Reading changes at a nanobody interface

The target is a PD(D/E)XK endonuclease domain-containing protein from Malikia spinosa, possibly one domain of it: MMADTVSAIRESSMIKSGALGELAAMKHFLSLGYEAYTAVTDSSTYDIILAKDGQLLRVEVKTTAARSRNNKGWVVHLKRVRPNKTQNKIHPFDSSRIDLLAVYITPLDRVVIFEARNLQQRSTLSILDGQLATLS

The starting binder is a nanobody: EVQLVESGGGLVQPGGSLRLSCTASGMRIGLYTIGWYRQAPGNQRELAATISPDGSTTYADSVKGRFTISRDKNTVYLQMNSLKPEDTAVYYCHLTGSVIFNGQSEYWGQGTQVTVSS

Predicted starting complex, target first:
């Protein structure tokens, strides 16, 4: 049916947070000289497709405002673990479907990029304050 | 394993040319700002040239017009023309940017010696 006019609603705080992360990531990649594309419908296969020099890159975006336990950096949860009745509980991050993970750190208004192939089977990711200081 | 490998250094007479190469294995260099730094004996390491992911370049004043940085796929080049004795240094390839890979936010090569002497 005609759900195309489903308003790009910013009413839910979760929708707003996700949209802000995607926009920040797109802005970041544009500044690096990439073309950036997002789906007309939210299929959730990929958040962003990048193009440059005949290459396409598949990007997933995550947002975080969570500090690490030791307060030395930021933490991103890649996959929820549900130790439920099924006992089939660990759903690690499947990095094979994407090329890049972009993390938007909302309090800093910063985007950090990870090569996804180094994230296989990870459930969490840390971005240390010292690492942020060396990034440009 | 991830490594940056420089090549193309050597001994050359004043006025000569060399072409340095930096090849990265295990990473996509197109996401990084790539720089050539140099260090002469007794001096601090200094930036000679950069190329950004969008293709824009910068050069130190001391090398402008003589050096050209370029990128082709996963290799970065530094074409050095009209070489002078003061260009004698170890030249290092450097990658940085907004990318964390293998827990690291920047990478350095091992260096390649360039010697300009009559």
């Amino acid at each position: 049916m005609m759900a195309d006019t489903v308003s790009a609603i910013r009413e839910s705080s979760m929708i707003k947070s996700g949209a802000l992360g995607e926009l920040a990531a797109m802005k970041h990649f544009l500044s690096l000289g990439y073309e950036a594309y997002t789906a007309v419908t939210d299929s959730s296969t990929y958040d962003i497709i990048l193009a440059k020099d005949g290459q396409l890159l598949r990007v997933e975006v995550k947002t975080t405002a969570a500090r690490s336990r030791n307060n030395k950096g930021w933490v991103v949860h890649l996959k929820r673990v549900r130790p439920n009745k099924t006992q089939n509980k660990i759903h690690p991050f499947d990095s094979s479907r994407i090329d890049l993970l972009a993390v938007y750190i909302t309090p800093l208004d910063r985007v950090v990029i990870f090569e996804a192939r180094n994230l296989q089977q990870r459930s969490t990711l840390s971005i240390l304050d010292g690492q942020l200081a060396t990034l440009s | 394993e991830v490594q940056l490998v420089e090549s193309g250094g050597g001994l050359v007479q004043p006025g000569g040319s060399l072409r340095l190469s930096c090849t990265a294995s295990g990473m996509r260099i197109g996401l990084y700002t790539i720089g050539w730094y140099r260090q002469a004996p007794g001096n601090q390491r200094e930036l000679a040239a950069t190329i950004s992911p969008d293709g824009s370049t910068t050069y130190a004043d001391s090398v402008k017009g003589r050096f050209t940085i370029s990128r082709d796929k996963n290799t970065v080049y530094l074409q050095m023309n009209s070489l002078k004795p003061e260009d004698t240094a170890v030249y290092y390839c450097h990658l940085t940017g907004s990318v964390i890979f293998n827990g690291q936010s920047e990478y350095w090569g091992q260096g390649t010696q360039v010697t300009v002497s009559s």

The site spans a target helix bearing His28 and Leu32, strands bearing Lys52, Leu57 and Arg110 to Glu115, and the chain's end at Ser136. The binder reaches it with all three CDR loops, and CDR3 pairs backbone to backbone with target Ile113. Numbering runs sequentially along each chain, without an antibody scheme.

All structures and binding outcomes here are computed predictions, not experimental observations. Each step alters the binder and is compared with the baseline, the best design so far.

Problem 1. Does Q104R, in CDR3, weaken the binder's predicted hold on the target?

Solution. No, the modelled hold is about the same. Binder Gln104 has no steady contact with the target, and arginine only grazes target Gln131. The added charge finds no partner, which may be why it matters so little. The baseline stays.

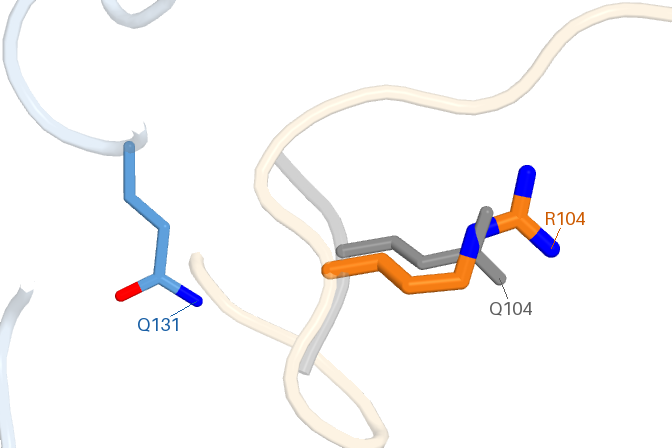
Q104R beside target Gln131, with the old side chain gray, the new one orange and target residues blue. These views use one predicted model apiece and draw its polar contacts as dashes; the text counts only contacts that most of the models share.

Problem 2. Does R28H, in CDR1, cost any predicted binding?

Solution. No, it gains predicted binding. Binder Arg28 forms salt bridges with target Asp99 and Glu115, but lies near the like charge of target Arg117. Histidine gives up the bridges, keeps contact with target Leu57, and hydrogen-bonds to target Glu115 through both backbone and side chain. Binder Tyr32 also gains a bond to that glutamate, and binder Gly30 one to target Lys52. Less repulsion and a better-seated loop plausibly outweigh the lost bridges. R28H enters the baseline.

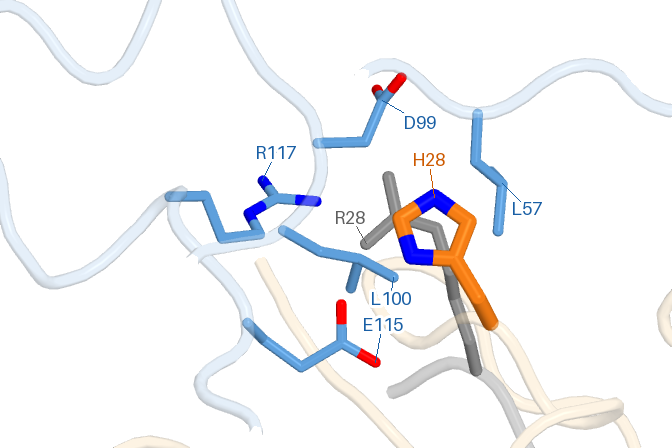
R28H with target Leu57, Asp99, Glu115 and Arg117.

Problem 3. Up, down or flat: predicted binding after I100P, in CDR3?

Solution. Flat. Proline, which has no backbone NH, loses binder Ile100's backbone bonds to target Ile113 and Glu115 and its contact with target Val112, though it still meets target Phe114 and Leu135. Neighbouring CDR3 bonds go too. New links from framework Arg71 and Lys73 to target Asp53 may compensate, but the contacts do not fully explain the tolerance. Ile100 is retained.

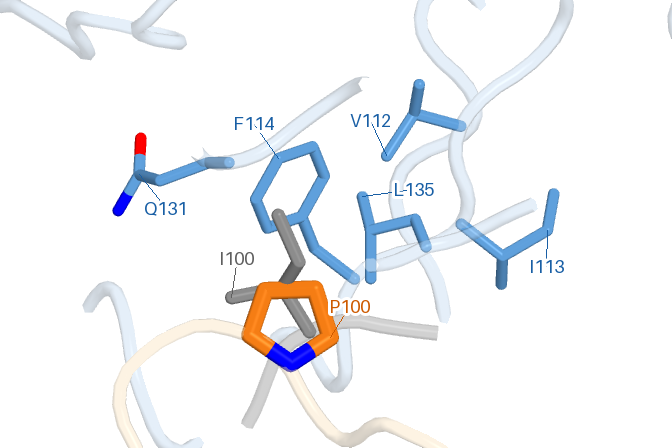
I100P with target Val112, Ile113, Phe114 and Leu135.

Problem 4. Is the binder expected to hold less firmly with G30I, in CDR1?

Solution. Yes, the predicted hold is reduced. Isoleucine trades binder Gly30's backbone bond to target Lys52 for one to target Tyr34, and rests against that tyrosine and target Gln55. Meanwhile binder Leu31 loses target Phe29, and binder Pro53 loses target Leu32. The branched side chain seems to unseat its neighbours. The change is dropped.

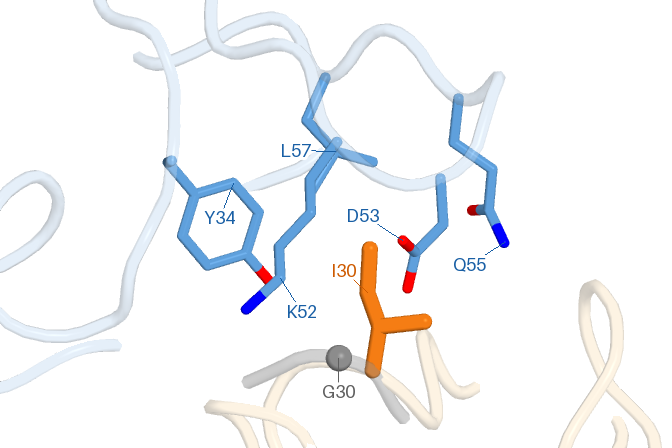
G30I with target Tyr34, Lys52 and Gln55.

Problem 5. Is there a predicted cost to D54A/F101N, in CDR2 and CDR3?

Solution. No, modelled binding improves. Binder residue 54 only brushes target Ser31, Leu32 and Gly33, whether as aspartate or alanine. Binder Phe101 lies against target Glu115, Arg117 and Asn118, whereas asparagine keeps the Glu115 contact and hydrogen-bonds to Asn118. An amide may suit this polar patch better than an aromatic ring, but neither change is tried alone, so the credit cannot be assigned. Both join the baseline.

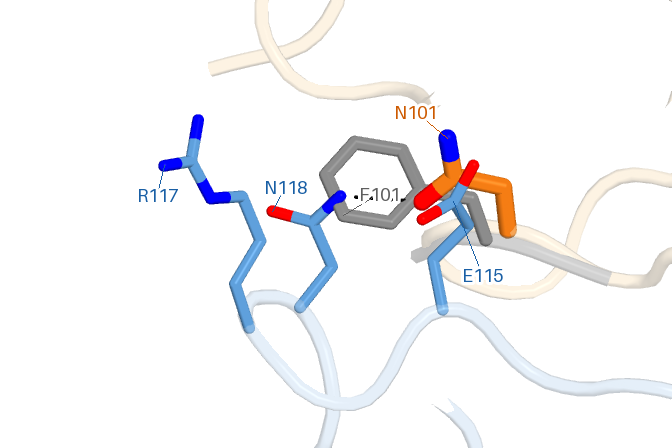
F101N with target Glu115, Arg117 and Asn118.

Problem 6. Which way does computed binding move after A54L/S98P, in CDR2 and CDR3?

Solution. Far down. Leucine at binder position 54 makes fuller contact with target Leu32. Proline at 98, however, loses serine's hydrogen bond to target His28 and its backbone pairing with target Ile113, leaving only glancing contacts. Binder Gly97 also loses its backbone bond to target Ser136. Disrupted pairing is a plausible cause, though the two changes are not separated. Neither is kept.

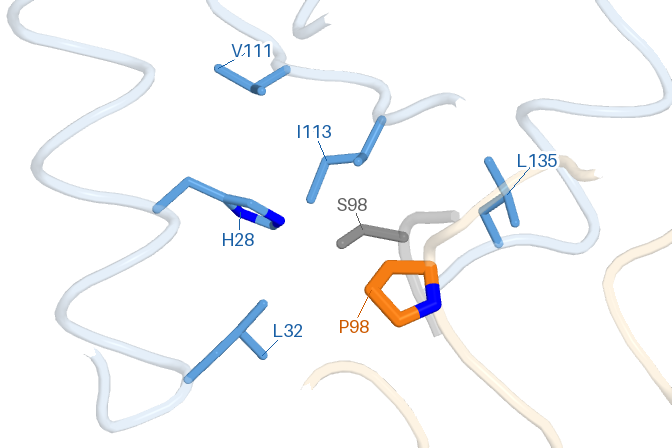
S98P with target His28, Leu32, Ile113 and Leu135.

Problem 7. Does S98N, in CDR3, loosen the modelled grip on the target?

Solution. No, the predicted grip becomes firmer. Binder Asn98 preserves serine's bonds to target His28 and Ile113, sits more closely against that histidine, and adds a hydrogen bond to the backbone of target Val111. An amide can both donate and accept hydrogen bonds, which likely lets it serve two partners and offset the binder's lost contacts with target Gln131. S98N is carried forward.

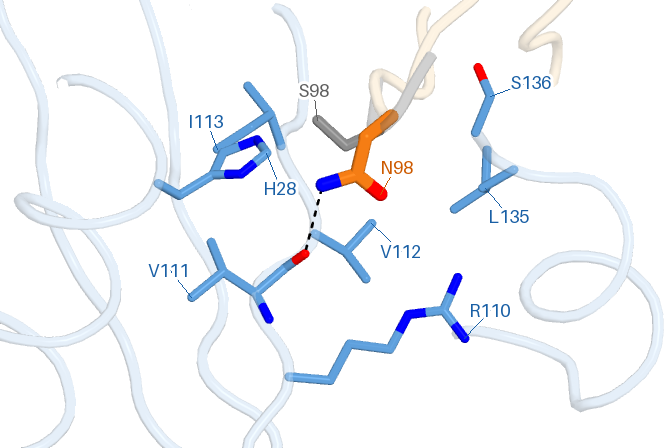
S98N with target His28, Val111 and Ile113.

Problem 8. Does L31F, in CDR1, give up any computed binding?

Solution. Yes, predicted binding is lost. Binder Leu31 nestles among target Phe29, Tyr34 and Leu100. Phenylalanine keeps these and also reaches target Leu32, Leu50 and Leu57, but the backbone bonds from binder Gly30 to target Lys52 and from binder Ala54 to target Leu32 disappear. The ring may be too bulky to fit without displacing the loops. Leu31 stays.

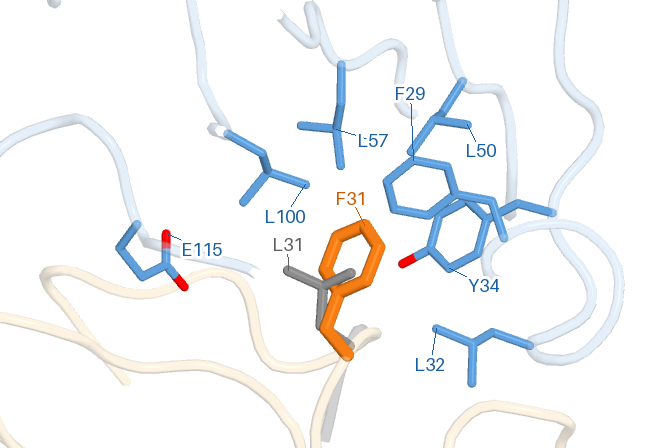
L31F with target Phe29, Leu32, Tyr34, Leu50, Leu57 and Leu100.

Problem 9. Up, down or flat: modelled binding after T96R/N98D, both in CDR3?

Solution. Down. Binder Thr96 only skims target Ser136, while arginine bonds to the backbone of target Thr134. Aspartate at 98 loses asparagine's bonds to target His28, Val111 and Ile113 and leans on target Leu135 instead. Although similar in shape, a carboxylate cannot donate hydrogen bonds as an amide does. That could explain the decline, but a contribution from Arg96 cannot be excluded. The baseline is unchanged.

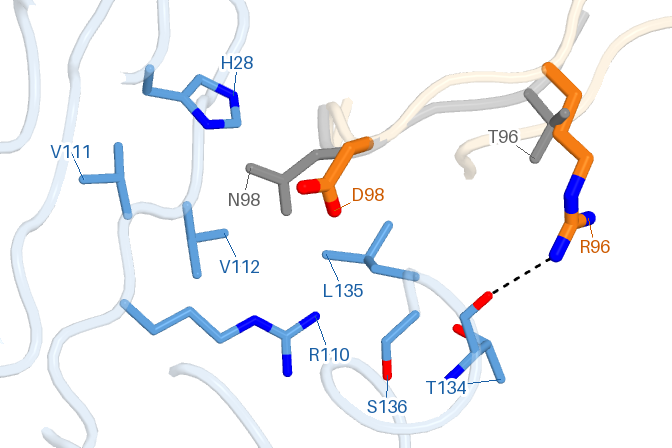
T96R/N98D with target His28, Val111, Thr134, Leu135 and Ser136.

Problem 10. Does G30H/V99A, in CDR1 and CDR3, reduce the predicted hold?

Solution. Yes, the modelled hold is greatly reduced. Histidine at binder position 30 retains the backbone bond to target Lys52, lies along that lysine and bonds to target Asp53. Alanine at 99 still meets target Ile113, as valine does. The losses are nearby: binder Leu31 leaves target Phe29, and binder Gly97 and Asn98 lose their bonds to target Ser136 and His28. The Phe29 loss echoes G30I, suggesting crowding at 30, but either change could be responsible. Both are discarded.

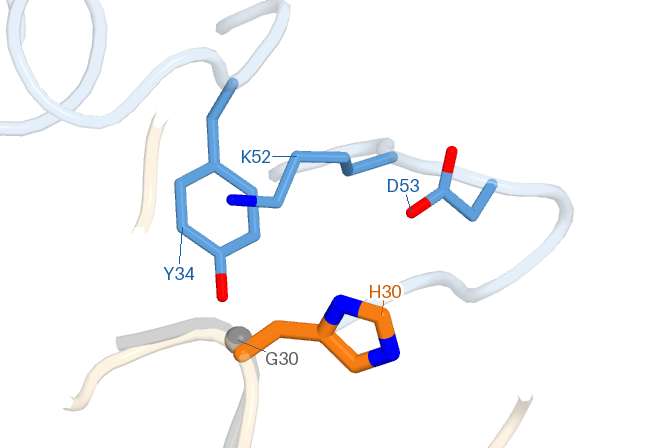
G30H with target Tyr34, Lys52 and Asp53.

Problem 11. Does G97L, in CDR3, cost anything in expected binding?

Solution. Yes, a great deal of predicted binding is lost. Binder Gly97 bonds through its backbone to target Ser136. Leucine instead lies against target Ile113, Phe114 and Glu115, and the whole binder shifts, taking its His28 away from target Glu115. The original arrangement apparently has no room for this side chain. The change is not kept.

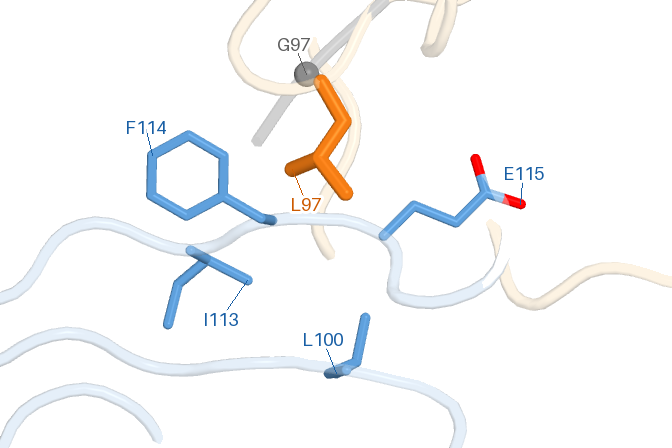
G97L with target Ile113, Phe114 and Glu115, the old binder laid onto the new pose.

Problem 12. Does predicted binding rise, fall or stay level after N98E, in CDR3?

Solution. It falls. Binder Glu98 keeps the backbone pairing with target Ile113, forms a salt bridge with target Arg110 and touches target Leu135 and Ser136. Yet asparagine's bonds to target His28 and Val111 are gone, as is binder Gly97's to target Ser136. The new charge pair seems a poor exchange for that network. Asn98 remains.

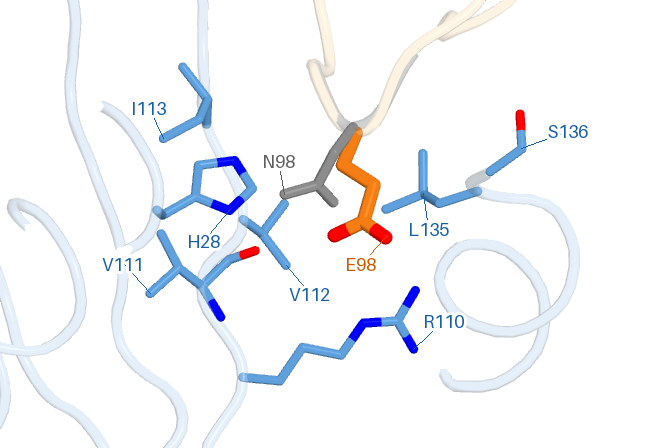
N98E with target His28, Arg110, Val111, Ile113, Leu135 and Ser136.

Problem 13. Is the computed hold on the target weaker with G97E, in CDR3?

Solution. Yes, it is predicted to be far weaker. Glutamate replaces binder Gly97's backbone bond to target Ser136 with a side-chain bond, and binder Asn98 loses its bond to target Val111. These modest differences hardly explain so large a drop. Since leucine also fares badly, the position may need glycine's small size or backbone freedom. Gly97 stays.

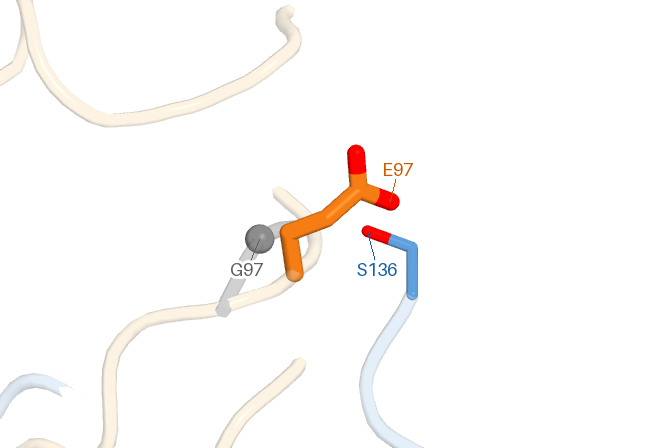
G97E beside target Ser136.

Problem 14. Does N98L, in CDR3, carry a cost in modelled binding?

Solution. Yes, the predicted loss is large. Leucine is close to asparagine in size, but its side chain cannot hydrogen-bond. The binder's bonds from this position to target His28, Val111 and Ile113 vanish, leaving a contact with target Leu135, and binder Gly97 again loses its bond to target Ser136. Polar bonding appears to matter more here than filling space. The baseline stands.

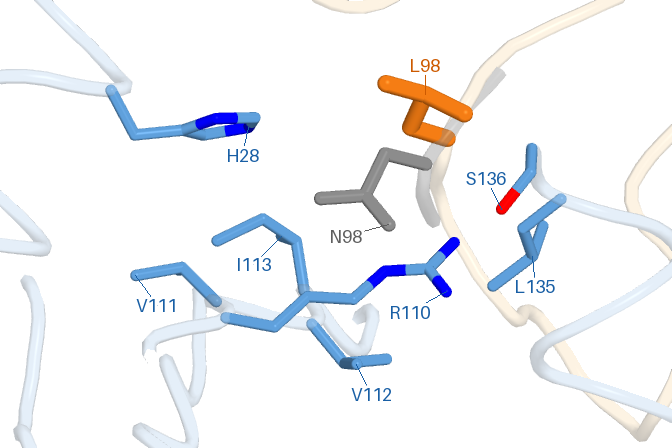
N98L with target His28, Val111, Ile113 and Leu135.

Problem 15. Up, down or flat: expected binding after Y32W, in CDR1?

Solution. Flat. Binder Tyr32 hydrogen-bonds to target Glu115, and tryptophan, whose ring NH is also a donor, does likewise. Binder Met27 and His28 gain contacts with target Glu115 and Asp99 respectively, to no clear benefit. Either aromatic donor seems adequate, and Tyr32 is retained.

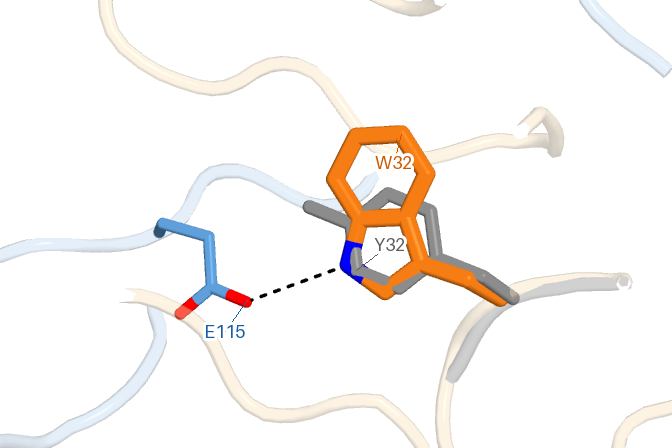
Y32W beside target Glu115.

The best design overall carries R28H/D54A/S98N/F101N. It is predicted to bind far better than the start, with a confidently modelled interface: EVQLVESGGGLVQPGGSLRLSCTASGMHIGLYTIGWYRQAPGNQRELAATISPAGSTTYADSVKGRFTISRDKNTVYLQMNSLKPEDTAVYYCHLTGNVINNGQSEYWGQGTQVTVSS

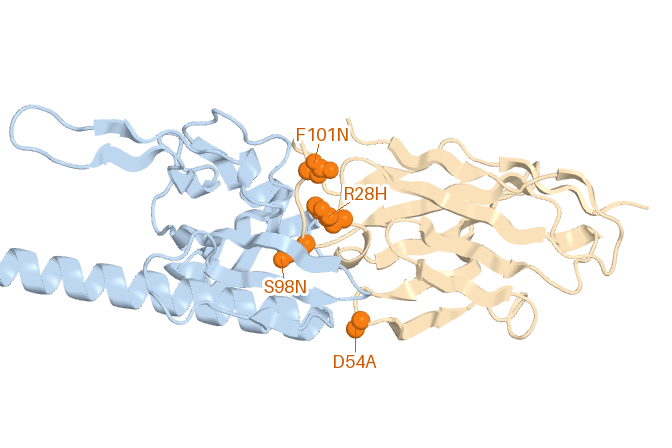
The final complex, with the target pale blue, the binder pale orange and side chains that differ from the start as orange spheres.

For this target, the predictions favor a CDR3 that pairs with the strand around target Ile113. Binder position 98 does best with a neutral hydrogen-bonding side chain, especially asparagine, which links target His28 and Val111. Binder Val99 and Ile100 supply hydrophobic contact along the strand, although proline is tolerated at 100. In CDR1, the predictions favor histidine at 28 and an aromatic donor at 32, both facing target Glu115, with leucine at 31 among target Phe29, Tyr34 and Leu100. Ala54 and Asn101 in the binder are favored as a pair.

The predictions argue against replacing binder Gly30 or Gly97, enlarging Leu31 to phenylalanine, or placing an acidic or hydrophobic residue or proline at 98, though some of that evidence comes from paired changes. Extra contacts and salt bridges tend not to pay in these models when they come at the expense of the hydrogen bonds that seat the loops.